# Antibody replacements against a Deinococcus DUF7669 protein

The target is a DUF7669 domain-containing protein from Deinococcus.

Target sequence: MQHAWEYVIAAAQNLHRQGLEHLTRAQITQEVKRLGWPSEMVTIGTHISDHMRADRDTSTHPYLDRVARNAYQLNDAGRRAAQGL

Starting antibody Fv, numbered sequentially along each chain: VH: EVQLVESGGGLVQPGGSLRLSCAASGYTFTKYQIHWVRQAPGKGLEWIGGIIPSNGDTIFSPKFKGRFTISADTSKNTAYLQMNSLRAEDTAVYYCARYGGGPDNAYWGQGTLVTVSS VL: DIQMTQSPSSLSASVGDRVTITCRASSSIFSFFLHWYQQKPGKAPKLLIYSASNLQSGVPSRFSGSRSGTDFTLTISSLQPEDFATYYCQQTFSDYTFGQGTKVEIK

Modelled complex:
Amino acid sequence: MQHAWEYVIAAAQNLHRQGLEHLTRAQITQEVKRLGWPSEMVTIGTHISDHMRADRDTSTHPYLDRVARNAYQLNDAGRRAAQGL
Amino acid sequence: EVQLVESGGGLVQPGGSLRLSCAASGYTFTKYQIHWVRQAPGKGLEWIGGIIPSNGDTIFSPKFKGRFTISADTSKNTAYLQMNSLRAEDTAVYYCARYGGGPDNAYWGQGTLVTVSS
Amino acid sequence: DIQMTQSPSSLSASVGDRVTITCRASSSIFSFFLHWYQQKPGKAPKLLIYSASNLQSGVPSRFSGSRSGTDFTLTISSLQPEDFATYYCQQTFSDYTFGQGTKVEIK
Repeated sequence: MQHAWEYVIAAAQNLHRQGLEHLTRAQITQEVKRLGWPSEMVTIGTHISDHMRADRDTSTHPYLDRVARNAYQLNDAGRRAAQGL
Repeated sequence: EVQLVESGGGLVQPGGSLRLSCAASGYTFTKYQIHWVRQAPGKGLEWIGGIIPSNGDTIFSPKFKGRFTISADTSKNTAYLQMNSLRAEDTAVYYCARYGGGPDNAYWGQGTLVTVSS
Repeated sequence: DIQMTQSPSSLSASVGDRVTITCRASSSIFSFFLHWYQQKPGKAPKLLIYSASNLQSGVPSRFSGSRSGTDFTLTISSLQPEDFATYYCQQTFSDYTFGQGTKVEIK
């Protein structure tokens, strides 16, 4: 079973590889869907903001830096986590 | 039980058009993607494109973009491959397959043969 | 785009042999998005292994998958007569492309 955070870092890596430096929640969400995330489990934007921001104490998987309003990128921890996937 | 059934294959002349259907049953149609894959006689599998039925978004191999289109009718649980400007090299068995990552990729139709010949 | 280079193109082996088939990705992909299929003549492809190493339900345990860097490997530990088939890898990370296939013939 694949977790939401795994799909998010896969999506972010693929978008970065395509040359996108700063990623919106909508861009990440669309790529997560393309990768095969079931449409019925659509909470990716909320998951990013609540659980994946490195600047939030409550993040369980702090693999994204929020570099501006609705602008995200993989951080070093996220790139290291991606290597294990 | 999950089933995918292709139909609409047959003989068509070069330059012609043909629409294939992929009728899905046994699962919630909008939950998973449908992809089209073809196989020319004696050749390997070739990915054509796919669709996310819940919103209609499509993804195409650059080779087929422009000549082929993919659509879905969620009221009929059916995806379509519209093929235009057909050539002899488009002769193949055309499969539809479900994609959802992991084990959900196990479901393929049995294929429908398209023959493009004068 | 990420290309999958599959090798060998064909092989001939005896019942009981260990068989290894390799797909190399042109750049790094997540294991989640690498899958292996078996196809017998006249039939649709059958999923064997999903996400690089997970055995699909109903597939014999002699089949296994592994990864080393950008190399993904399908292994059949003891080839059986019913394993005569063509095998394909597929990546679904950047798009949905297949390797060229490996035809396995039983001596």

All structures and binding effects here are computed estimates that await experimental testing.

## Heavy-chain I to W at position 59; light-chain F to Y at 93 and S to T at 94

Heavy-chain I59 rests against target R34. In CDR-L3, F93 packs against target A10 and N14, while S94 grazes N14, R17 and R34. With these replacements, the binder is predicted to hold the target more tightly than the starting sequence does.

W59 and T94 keep their predecessors' partners. Y93 keeps the ring packing and adds hydrogen bonds to the backbone of target A10 and N14. Its hydroxyl plausibly helps, although no replacement is isolated here. This mutant becomes the parent sequence.

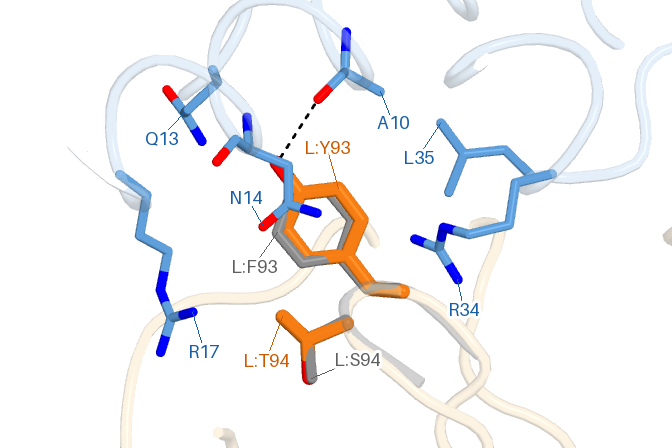
Light-chain F to Y at 93 and S to T at 94 near target A10, N14 and R34, with old side chains gray, new ones orange and target residues blue. Each close-up shows one of several predicted models, with close polar atoms joined by dashes; the text counts only contacts that most of the models share.

## Light-chain F to Y at position 32, Y to I at 93 and Y to E at 96

Light-chain F32 touches target Q2, Y93 lies against A10 and N14, and Y96 hydrogen-bonds to the R34 backbone. In the prediction, this mutant greatly underperforms the parent sequence.

No reliable bound structure emerges. Removing both CDR-L3 tyrosines may be costly, but the effects cannot be separated.

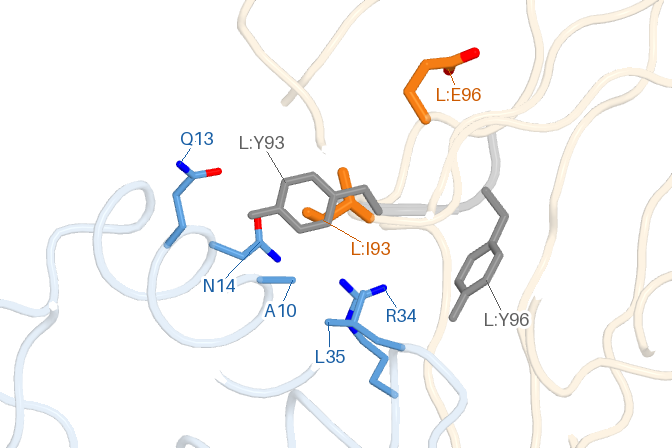
Light-chain Y to I at 93 and Y to E at 96, with target A10, N14 and R34.

## Light-chain S to V at position 31, T to Y at 92 and T to E at 94

These light-chain residues make only glancing contact: S31 with target L85, T92 with R34 and L35, and T94 with N14, R17 and R34. The mutant shows sharply reduced predicted binding.

The new side chains remain peripheral, and heavy-chain Y99 loses its hydrogen bond to the target L35 backbone. Extra bulk on either side of light-chain Y93 may disturb how the loop sits.

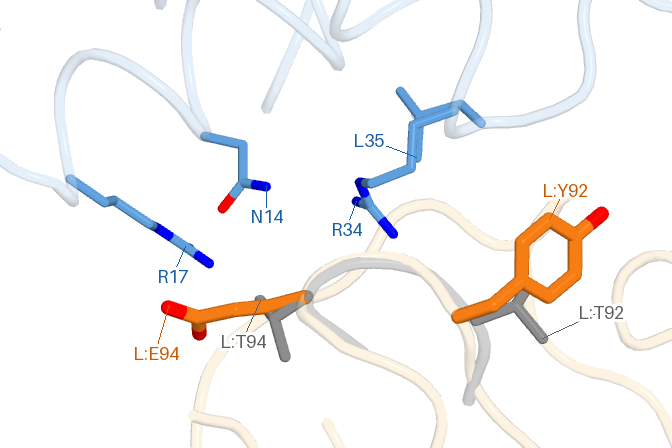
Light-chain T to E at 94 and T to Y at 92, with target N14, R17, R34 and L35.

## Heavy-chain G to D at position 101; light-chain F to L at 30 and Y to I at 96

Heavy-chain G101 skims target G36. Light-chain F30 covers target I9, A10, Q13, A82 and L85, and Y96 bonds to the R34 backbone. The mutant's modelled grip is far looser than the parent's.

Its placement is too uncertain to reveal contacts. Losing aromatic rings or putting charge in place of a flexible glycine could each contribute.

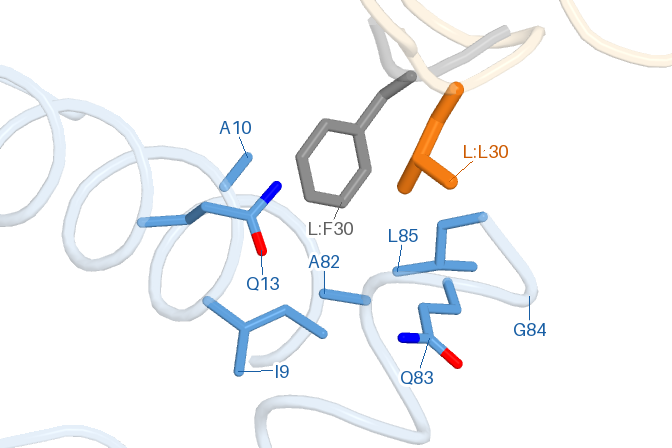
Light-chain F to L at 30, laid onto the parent's pose near target A10, Q13 and L85.

## Heavy-chain W to I at position 59; light-chain F to L at 30 and F to L at 33

Heavy-chain W59 packs against target R34, light-chain F30 spans the patch from A10 to L85, and light-chain F33 meets A10 and L35. Predicted affinity falls after these replacements.

Each smaller side chain touches less: I59 just brushes target R34, L30 keeps only A10 and L85, and L33 only L35. Light-chain Y93 also loses its hold on target A10. Thinner packing is a likely cause, though no single position can be blamed.

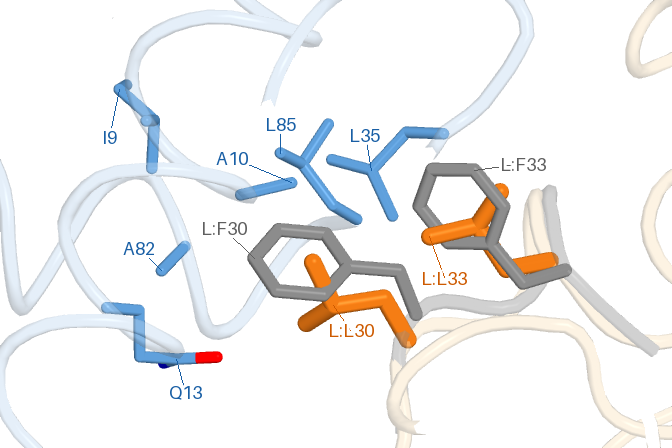
Light-chain F to L at 30 and 33, with target A10, Q13, L35 and L85.

## Light-chain Y to D at position 93

Y93 both packs and hydrogen-bonds at target A10 and N14, which lie one helical turn apart. With aspartate here, the binder is expected to hold on far more loosely than the parent sequence.

D93 hydrogen-bonds to target N14 and keeps a backbone bond to R34, but the packing disappears. A short, charged side chain apparently cannot substitute for a ring covering the helix.

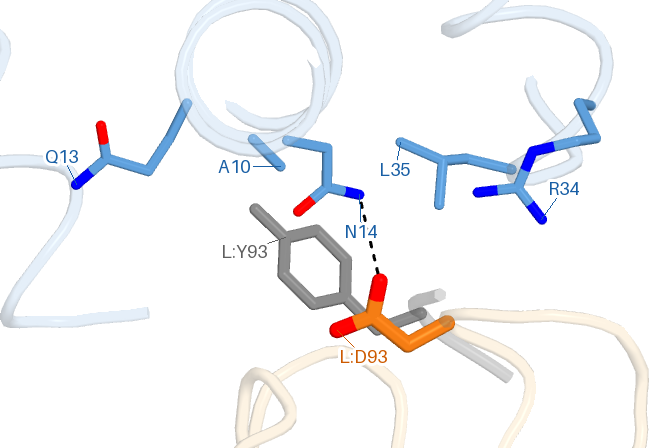
Light-chain Y to D at 93, with target A10, N14 and R34.

## Heavy-chain Y to R at position 99

Y99, in CDR-H3, packs against target L35 and G36, where a helix gives way to a loop, and hydrogen-bonds to the L35 backbone. The mutant is computed to underperform the parent sequence.

R99 preserves the hydrogen bond but loses the packing. The flat ring probably suits this uncharged spot better than a flexible, charged chain.

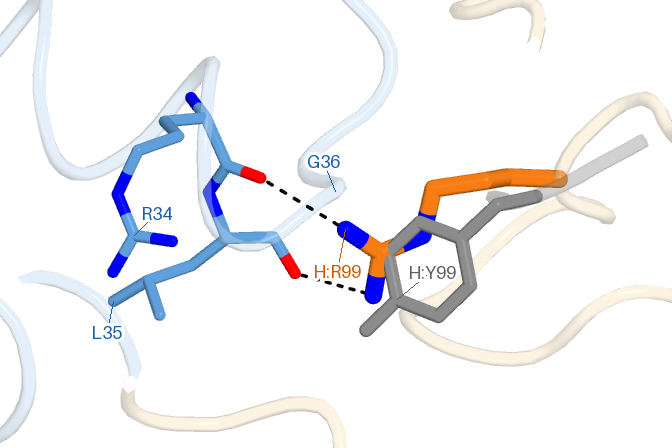
Heavy-chain Y to R at 99, with target R34, L35 and G36.

## Light-chain T to L at position 94

T94 sits at the edge of target N14, R17 and R34. The leucine mutant shows much weaker predicted binding.

L94 only grazes target R17 and R34, and light-chain Y96 loses its bond to the R34 backbone. These shifts hardly explain so large a drop, but a small polar residue may better suit the loop and its polar surroundings.

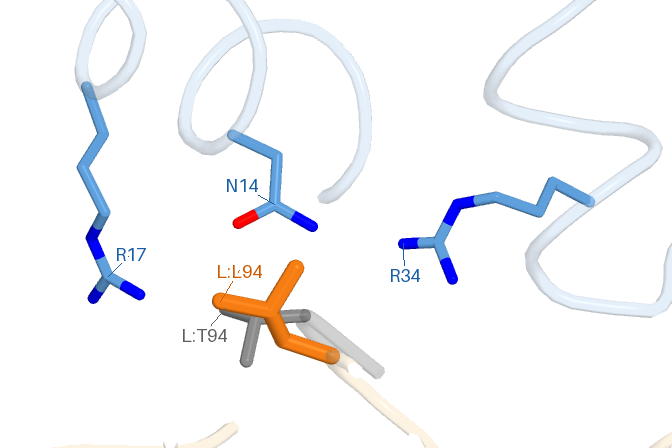
Light-chain T to L at 94, with target N14, R17 and R34.

## Light-chain F to I at position 32

F32, in CDR-L1, leans on target Q2. The mutant's predicted grip is about as tight as before.

I32 packs against target Y7 instead, while heavy-chain D57 loses its hydrogen bond to target Q30. Another hydrophobic side chain seems acceptable here, but the parent sequence keeps F32.

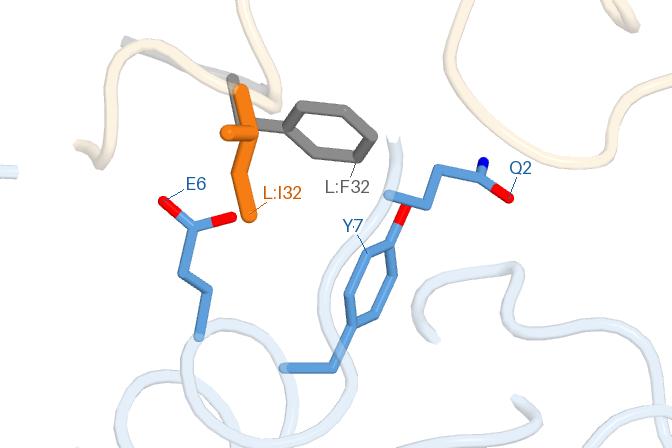
Light-chain F to I at 32, with target Q2, E6 and Y7.

## Light-chain F to P at position 30

F30 spreads across target I9, A10, Q13, A82 and L85. Computed affinity improves after this replacement.

P30 touches only target L85, but light-chain S31 gains a backbone-to-backbone hydrogen bond with L85, and F32 now packs against target M1. Proline restricts backbone motion, so it may hold CDR-L1 in a shape that serves its neighbours. P30 joins the parent sequence.

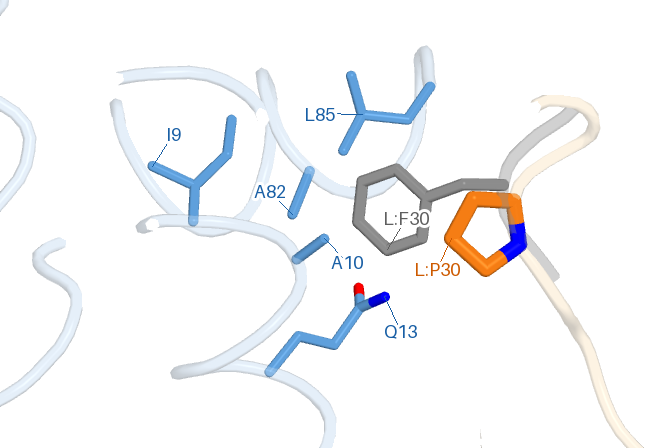
Light-chain F to P at 30, with target A10, Q13, A82 and L85.

## Light-chain S to K at position 31

S31 bonds through its backbone to target L85. With lysine, the binder is predicted to hold on about as tightly as the parent sequence.

K31 merely brushes target L85, and light-chain F32 leaves M1, while Y93 gains a backbone bond to N14. These changes may offset one another. S31 stays.

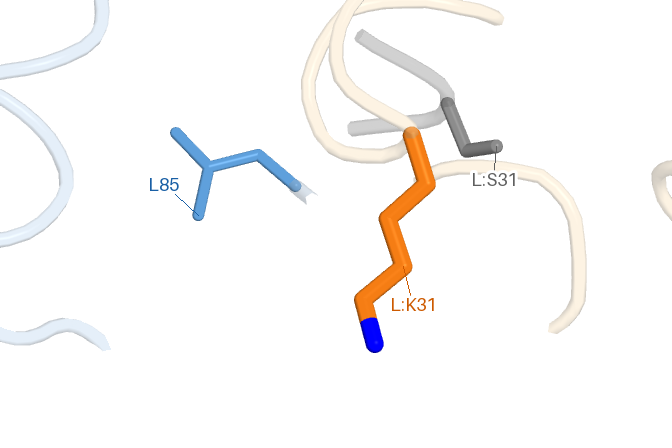
Light-chain S to K at 31, beside target L85.

## Light-chain Y to L at position 93

Y93 now packs against target A10, N14 and L35, with hydrogen bonds that include Q13 and the A10 backbone. The mutant is expected to underperform the parent sequence.

L93 makes backbone bonds to target N14 and R34 but packs only against N14. Hydrophobicity alone seems insufficient without tyrosine's reach and hydroxyl.

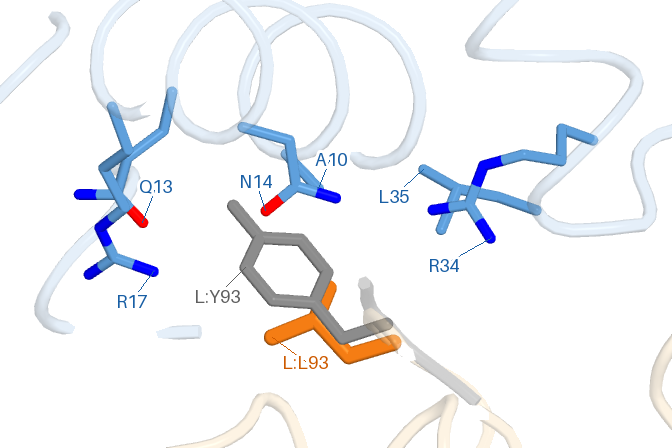
Light-chain Y to L at 93, with target A10, Q13, N14 and L35.

## Light-chain Y to W at position 96

Y96 hydrogen-bonds to the backbone of target R34. The tryptophan mutant shows improved predicted binding.

W96 makes no consistent target contact. Light-chain Y93 gains a backbone bond to target N14, but heavy-chain Y99 loses its hold on L35 and G36. The contacts do not explain the gain, though the larger ring might support CDR-L3 from within the antibody. W96 is carried forward.

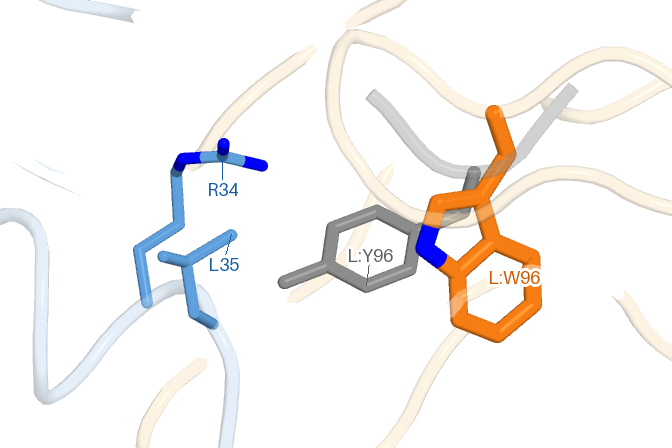
Light-chain Y to W at 96, with target R34 and L35.

## Heavy-chain N to I at position 55 and Y to S at 99; light-chain F to Y at 33

Heavy-chain N55 has no lasting target contact, and Y99 now only skims L35 and G36. Light-chain F33 packs against target M1 and L35. The mutant's computed grip is much looser than before.

The prediction settles on no dependable complex. A hydroxyl among hydrophobic partners at light-chain 33 could hurt, as could either heavy-chain replacement.

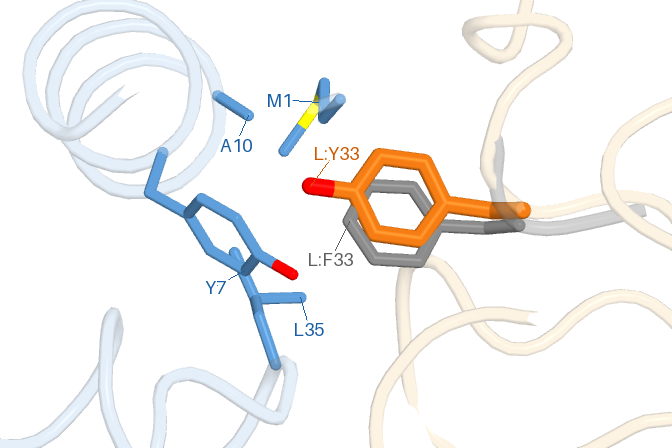
Light-chain F to Y at 33, laid onto the parent's pose near target M1, Y7, A10 and L35.

## Heavy-chain T to Y at position 30; light-chain F to Y at 32 and Y to K at 93

Heavy-chain T30 grazes target S39. Light-chain F32 packs against target M1 and Y7, and Y93 bridges A10, Q13, N14, R34 and L35. Predicted affinity drops steeply.

No trustworthy binding geometry is found. Losing Y93 is a reasonable suspect given the single replacements there, but the other changes may contribute.

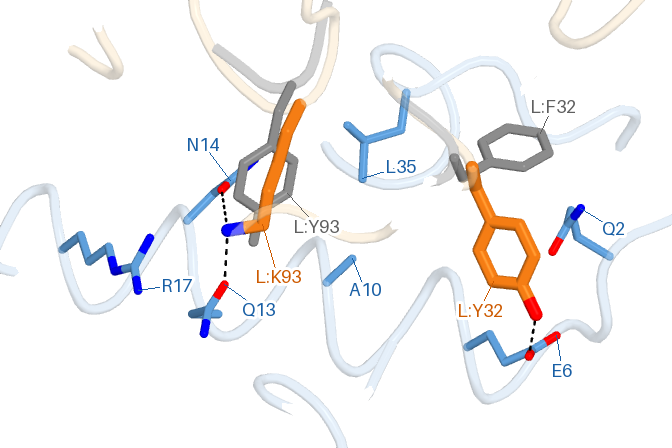
Light-chain Y to K at 93 and F to Y at 32, with target Q2, A10, Q13 and N14.

## The final design and what the target favors

The best design carries heavy-chain W59 and light-chain P30, Y93, T94 and W96. Its interface is modelled confidently, and it is predicted to bind far better than the starting antibody.

Final sequence: VH: EVQLVESGGGLVQPGGSLRLSCAASGYTFTKYQIHWVRQAPGKGLEWIGGIIPSNGDTWFSPKFKGRFTISADTSKNTAYLQMNSLRAEDTAVYYCARYGGGPDNAYWGQGTLVTVSS VL: DIQMTQSPSSLSASVGDRVTITCRASSSIPSFFLHWYQQKPGKAPKLLIYSASNLQSGVPSRFSGSRSGTDFTLTISSLQPEDFATYYCQQTYTDWTFGQGTKVEIK

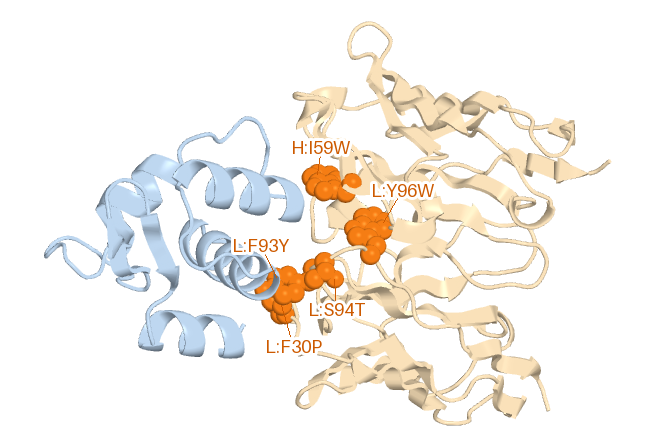
The final complex, with the target pale blue, the binder pale orange and side chains that differ from the start as orange spheres.

The predictions favor tyrosine at light-chain 93, covering target A10, N14 and L35 while hydrogen-bonding to the helix. Around it, they favor a small polar residue at light-chain 94, tryptophan at 96 and proline at 30, apparently for loop shape more than direct contact.

Hydrophobic light-chain residues 32 and 33 cover target M1, Y7 and L35, while light-chain S28 and R67 hydrogen-bond to R17 and the L85 backbone, respectively. Heavy-chain I52 and W59 pack against target K33 and R34, whose backbone is bonded by heavy-chain Q33. Of these positions, only light-chain 32 is tested alone, and it accepts isoleucine.

The predictions argue against aspartate or leucine at light-chain 93, leucine at light-chain 94, arginine at heavy-chain 99, and trading several aromatic residues for smaller ones at once.